Scientist: The target is a nuclear transport factor 2 family protein from Actinomycetes: MFRMTQYPAPADVAVRFIKAWGSQDMDAVAGLLAEDVTFESPRMKVHGAESTLATLGEFSQVVTGIDVLAVLGDDRQAMIMYDMATGPFGTLRVVDHLIVENGKIKADSIVFDTYELRKAQEG

The starting design is a 78-residue minibinder: SVDVIHANIRFFLVVFPGGDPPSKKELYNVLKLVLKDAGFTDKEVKEIWEQVKNSKDEEAYLKRLKKVLKEFEKKKNQ

Structure prediction before any mutation:
Amino acid sequence: MFRMTQYPAPADVAVRFIKAWGSQDMDAVAGLLAEDVTFESPRMKVHGAESTLATLGEFSQVVTGIDVLAVLGDDRQAMIMYDMATGPFGTLRVVDHLIVENGKIKADSIVFDTYELRKAQEG
Amino acid sequence: SVDVIHANIRFFLVVFPGGDPPSKKELYNVLKLVLKDAGFTDKEVKEIWEQVKNSKDEEAYLKRLKKVLKEFEKKKNQ
């Protein structure tokens, strides 16, 4: 019997990614990023694994808890919705849209609820 | 910790829904929120703000803030 290369489904990659990031397991995060990954949020775009990893590493320090609410995907992409607990900003509800190729994240695009952040700026 | 405070401020600046760039009022309010959550007094918040409020841009602000916070952490651990 021939051994075949297997890659985890994009939905499984998404869960591994968010849980690793939320627990600050940056070695595991690094293993899930394509070399040419793009990371995009409403106000920021980052290109390449090194820059993306540095950004995610810094932002992992904001997280005090992760609660995965839903994950859906097909053979090329995933959407993962989670609650991200922070200290000063409360809980943020976030969705990542991930493009996954050969078990690696090629693109991560994030949308999130801004209510708690808007309250923070109002003082 | 300094790293956690700095990460929260940088996170806010990346995802901030308000002005681009944020106003000094918006920056002060978020700084105060993050520092108070970390246990700083109103006096300490004001002292830190005075040292960072006139930074020329976001990069200078974050760099100066990290330096100032390290100095405060060192004093508190004595």

How does it sit?

Colleague: Both structures and outcomes here are computed predictions, not measurements. The binder's first helix sets F11 among target F59, V62, M84, F89 and L92, while binder R10 forms a salt bridge with target E58. The following loop meets target R43, and the second helix lies across target P88 and F89.

Scientist: Do A7→N, G19→A and N29→H together strengthen binding?

Colleague: No, predicted binding weakens. In the second helix, H29 lacks asparagine's hydrogen bond to the backbone of target Q121. Binder N7 still meets target E58, and loop residue A19 gains a backbone hydrogen bond to target R43. No single mutation can be blamed.

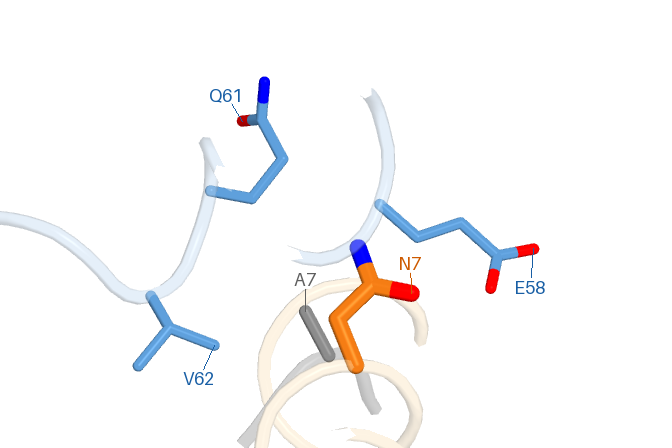
A7→N near target E58, Q61 and V62, with the old side chain gray, the new orange and target residues blue. Dashes in these pictures mark polar contacts in a single prediction; the text goes by what most predictions agree on, which may be fewer bonds.

Scientist: Does the variant with L13→M, V14→E and L33→V hold on as well as the baseline?

Colleague: Yes, about as well in the prediction, so the baseline stays. In the first helix, E14 rests against target M44 and F59 as valine does, perhaps through its hydrocarbon stem. Binder M13 gains a backbone hydrogen bond to target R43, while binder V33 loses target F89.

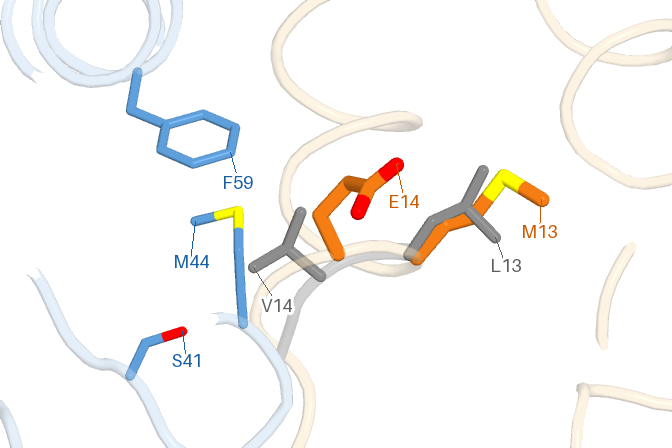
V14→E and L13→M with target S41, M44 and F59.

Scientist: Is N29→T an upgrade for binding?

Colleague: No, it's a predicted downgrade. Threonine touches target Q121 but loses the hydrogen bond to its backbone and the contact with target G123. Histidine loses both too, suggesting that asparagine's amide has the geometry this spot needs.

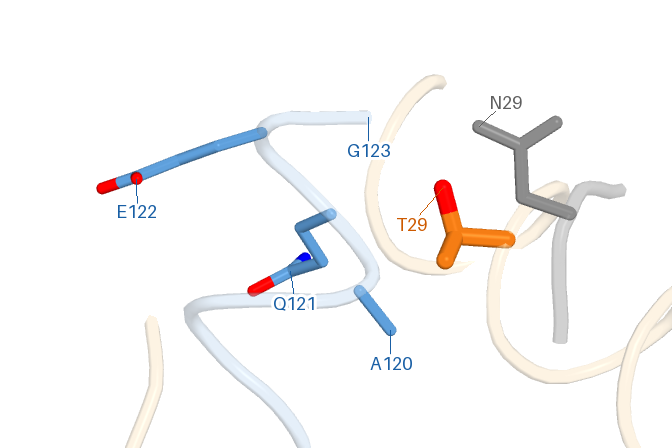
N29→T with target A120, Q121, E122 and G123.

Scientist: How would you categorise A7→N, P17→V and L33→F together?

Colleague: Strongly affinity-reducing, by prediction. In the baseline, loop residue P17 lies against target T114 and R118, and binder L33 against target P88, F89 and A120. The variant has no reliable modelled placement, so contacts cannot explain the loss.

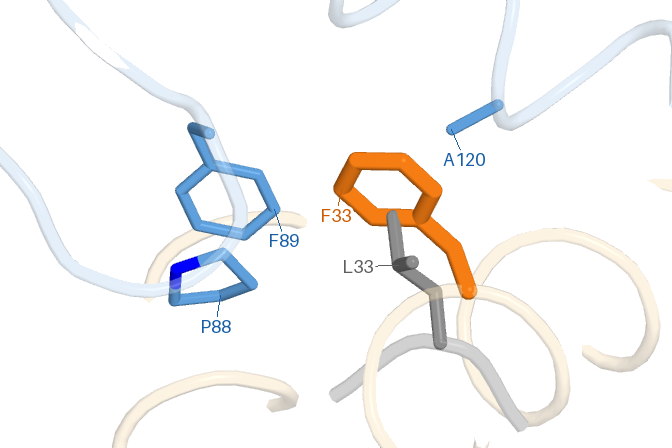
L33→F with target P88, F89 and A120.

Scientist: Is the F12→L variant worse at binding?

Colleague: Yes, it is predicted to be far worse. This first-helix phenylalanine sits against target F89 and Q121. With leucine the binder's position is uncertain, so I can only infer that an aromatic ring matters here.

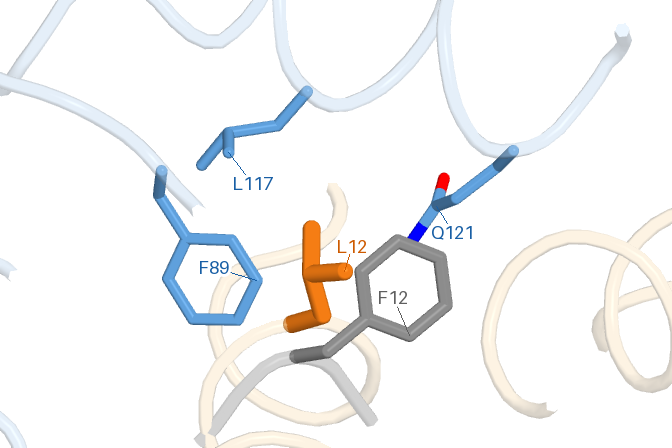
F12→L with target F89, L117 and Q121.

Scientist: Briefly, what is the expected effect of F12→Y?

Colleague: It is expected to enhance binding, and it joins the baseline. Tyrosine keeps the ring's contacts, reaches target L117 and hydrogen bonds to target Q121. Its hydroxyl plausibly suits this boundary between oily and polar surface.

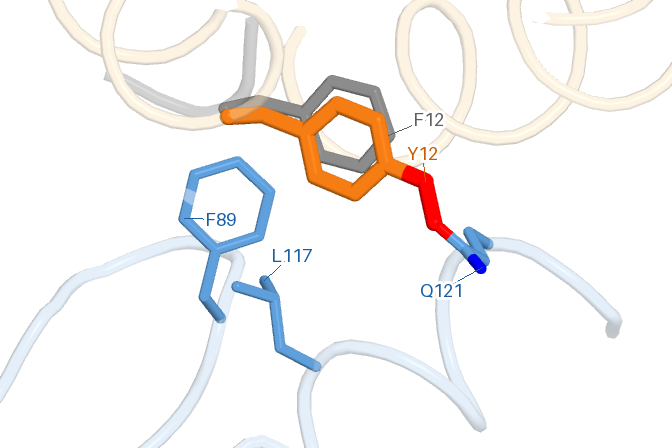
F12→Y with target F89, L117 and Q121.

Scientist: Do H6→E, F11→Y and L33→I bring stronger binding than that baseline?

Colleague: No, computed binding weakens sharply. Binder E6 puts a negative charge near target E58, and binder Y11 loses target F89 and L92. Binder I33 retains target P88 and F89. Charge repulsion and a hydroxyl in a greasy pocket are both plausible causes, but neither is isolated.

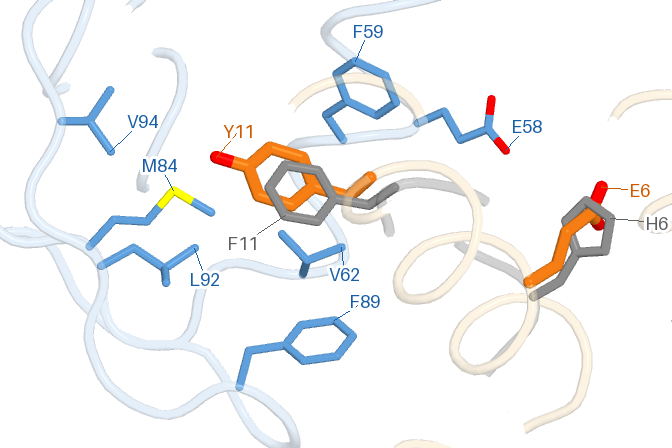
F11→Y and H6→E with target E58, F59, V62, M84, F89 and L92.

Scientist: With A7→G, N8→A and V34→I, does the binder hold on as well?

Colleague: No, its predicted hold is much poorer. In the baseline, binder N8 and V34 meet target P88 and F89 from different helices. Changing both may spoil that fit, and glycine can loosen a helix, but the modelled complex is too uncertain to tell.

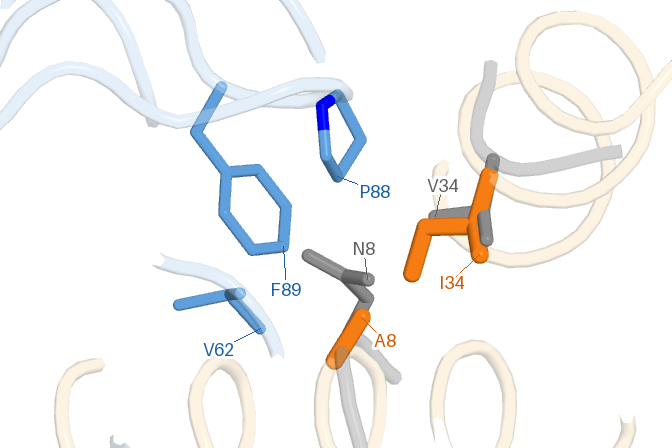
N8→A and V34→I with target V62, P88 and F89.

Scientist: Is V14→M an upgrade?

Colleague: Yes, a predicted upgrade, and it is carried forward. Methionine touches the same target residues, M44 and F59, and its flexible, nonpolar chain may fit them more snugly. Hydrogen bonds also shift elsewhere: binder H6 gains one to target E58 and binder N29 to the backbone of target E122, while binder F16 loses one to target R43.

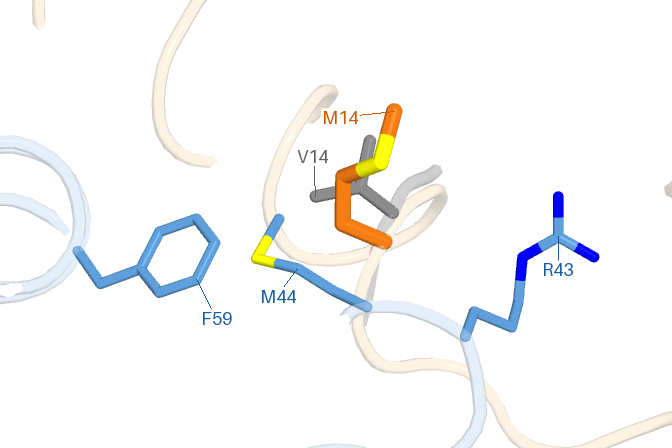
V14→M with target R43, M44 and F59.

Scientist: Which category fits N8→A, F16→Y and D37→Y together?

Colleague: Affinity-reducing, as modelled. Binder A8 loses target V62 and P88, and binder N29 loses its hydrogen bonds to the target backbone. These losses may outweigh the added reach of loop residue Y16 to target L117 and R118, and of second-helix Y37 to target G87.

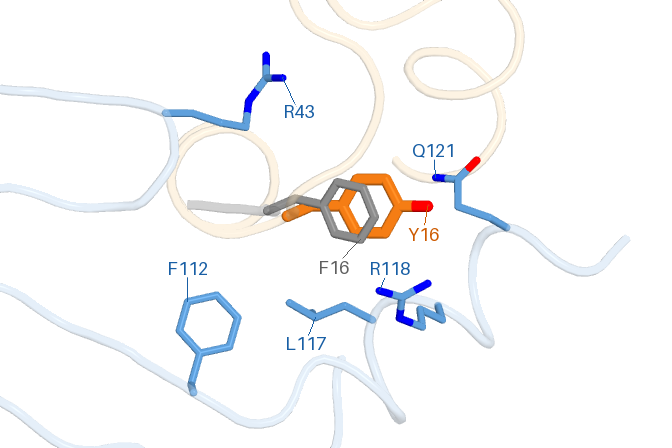
F16→Y with target R43, F112, L117, R118 and Q121.

Scientist: Does V15→A bind worse than the baseline?

Colleague: Yes, the prediction is worse. At the end of the first helix, alanine still touches target F112 and adds L117, but binder P17 loses target T114. A lone methyl group may underfill this hydrophobic spot.

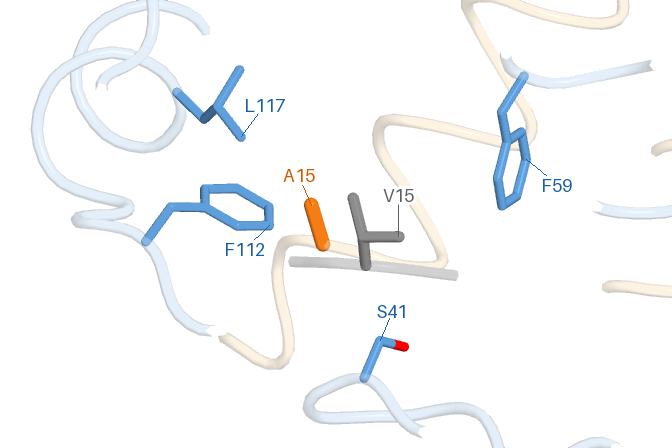
V15→A with target S41, F59, F112 and L117.

Scientist: What should I expect from D3→P, D37→Y and D57→S?

Colleague: They are expected to enhance binding, and all three enter the baseline. Binder Y37 covers target G87 as well as P88, a loop surface that may suit a flat ring. Binder P3 only grazes target Q61, and binder S57 makes no lasting contact. Removing three negative charges could also matter, so tyrosine cannot take sole credit.

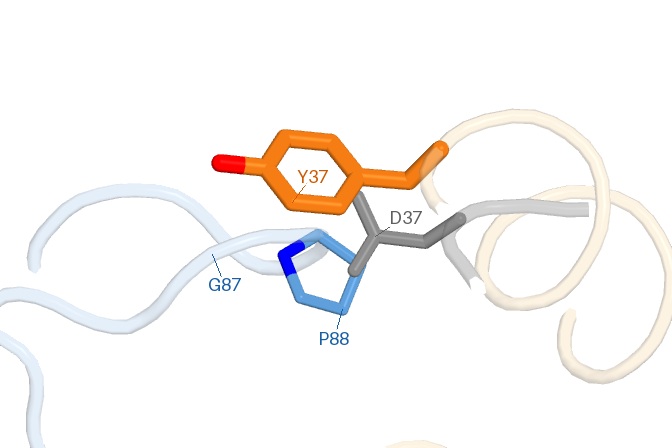
D37→Y with target G87 and P88.

Scientist: Does V15→F produce stronger binding?

Colleague: No, modelled binding weakens. Phenylalanine keeps target F59 and F112 and extends to target F39, S41, M44 and I110, while binder E26 loses a hydrogen bond to target Q121. Despite touching more, the ring may be too bulky to sit comfortably.

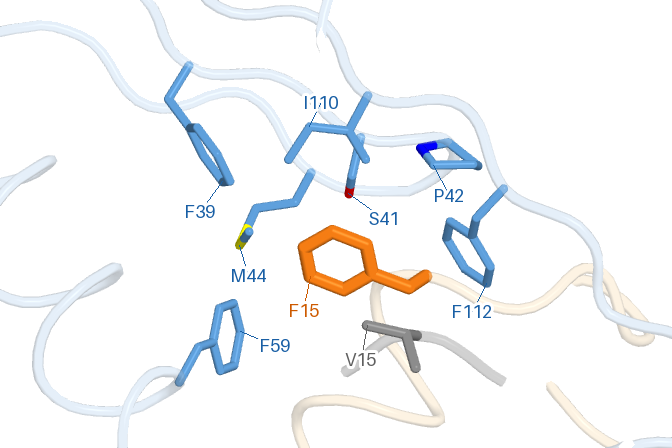
V15→F with target F39, S41, M44, F59, I110 and F112.

Scientist: Does a variant combining N8→A, L13→I and V15→F keep its hold?

Colleague: No, it is predicted to hold far less well. Binder A8 again loses target V62 and P88. In the binder's loop, F16 leaves target R43 and P17 leaves target L117 and R118. A backbone hydrogen bond from binder I13 to target R43 apparently cannot compensate.

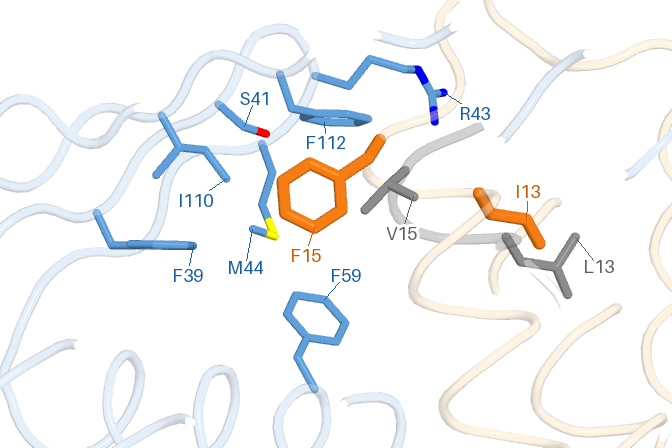
V15→F and L13→I with target S41, R43, M44, F59 and F112.

Scientist: Is V4→T an upgrade over the baseline?

Colleague: No, it's a predicted sideways move and is not kept. Neither side chain at this first-helix position consistently touches the target. Binder E26 loses its hydrogen bond to target Q121 here too, suggesting that bond matters little.

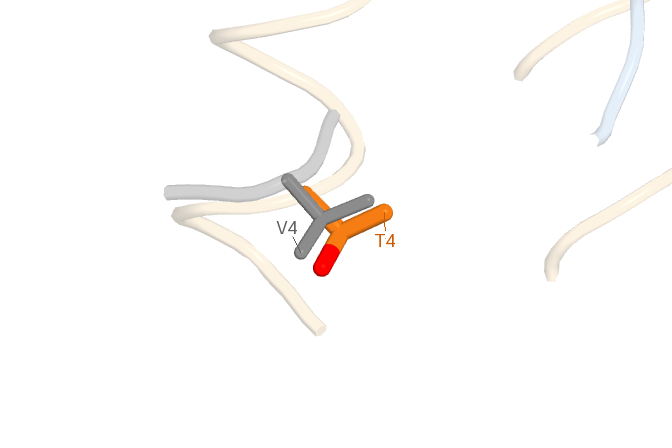
V4→T, with no target residue close enough to draw.

Scientist: Is V15→I affinity-enhancing, reducing or neutral?

Colleague: Strongly affinity-reducing in the prediction. Isoleucine adds target I110, but binder F16 again loses target R43, and binder P17 loses target L117 and R118. Even one extra carbon may shift the neighbouring loop. With alanine and phenylalanine also worse, the site seems to favor valine's particular shape.

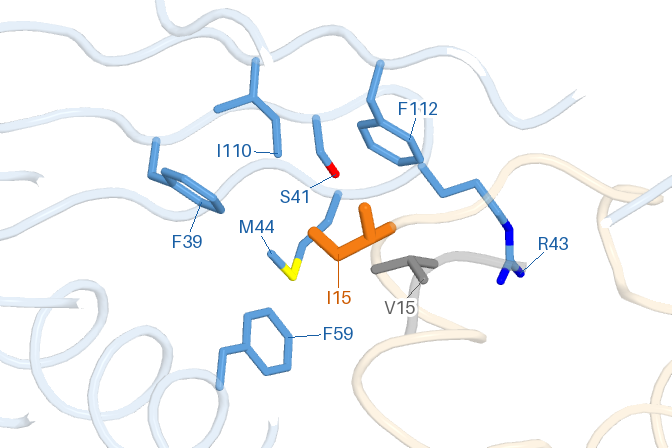
V15→I with target R43, F59, I110 and F112.

Scientist: Which design is best overall?

Colleague: The one carrying D3→P, F12→Y, V14→M, D37→Y and D57→S. It is predicted to bind far better than the start, with a confidently modelled interface. Its sequence is: SVPVIHANIRFYLMVFPGGDPPSKKELYNVLKLVLKYAGFTDKEVKEIWEQVKNSKSEEAYLKRLKKVLKEFEKKKNQ

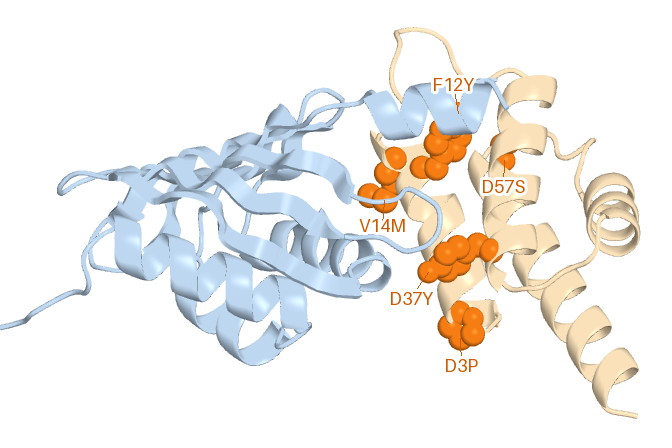
The final complex, with the target pale blue, the binder pale orange and side chains that differ from the start as orange spheres.

Scientist: What does this target want from a binder?

Colleague: The predictions favor a hydrophobic centre with polar edges. On the binder's first helix, that means phenylalanine at 11 in the pocket around target F59 and F89, tyrosine at 12 bonding to target Q121, methionine at 14 against target M44, and valine at 15 against target F112. Binder N8 and R10 flank these, meeting target P88 and E58 respectively.

In the binder's loop, proline at 17 lies against target L117 and R118. On the second helix, the predictions favor asparagine at 29 for bonding to the target backbone. Aliphatic residues at 30, 33 and 34 cover the patch around target P88 and F89, with tyrosine at 37 alongside, though its benefit is seen only in combination.

They disfavor leucine at binder position 12, resizing valine 15 and replacing asparagine 29. On the weaker evidence of combined mutations, they also argue against alanine at 8, a hydroxyl at 11 and a negative charge beside target E58.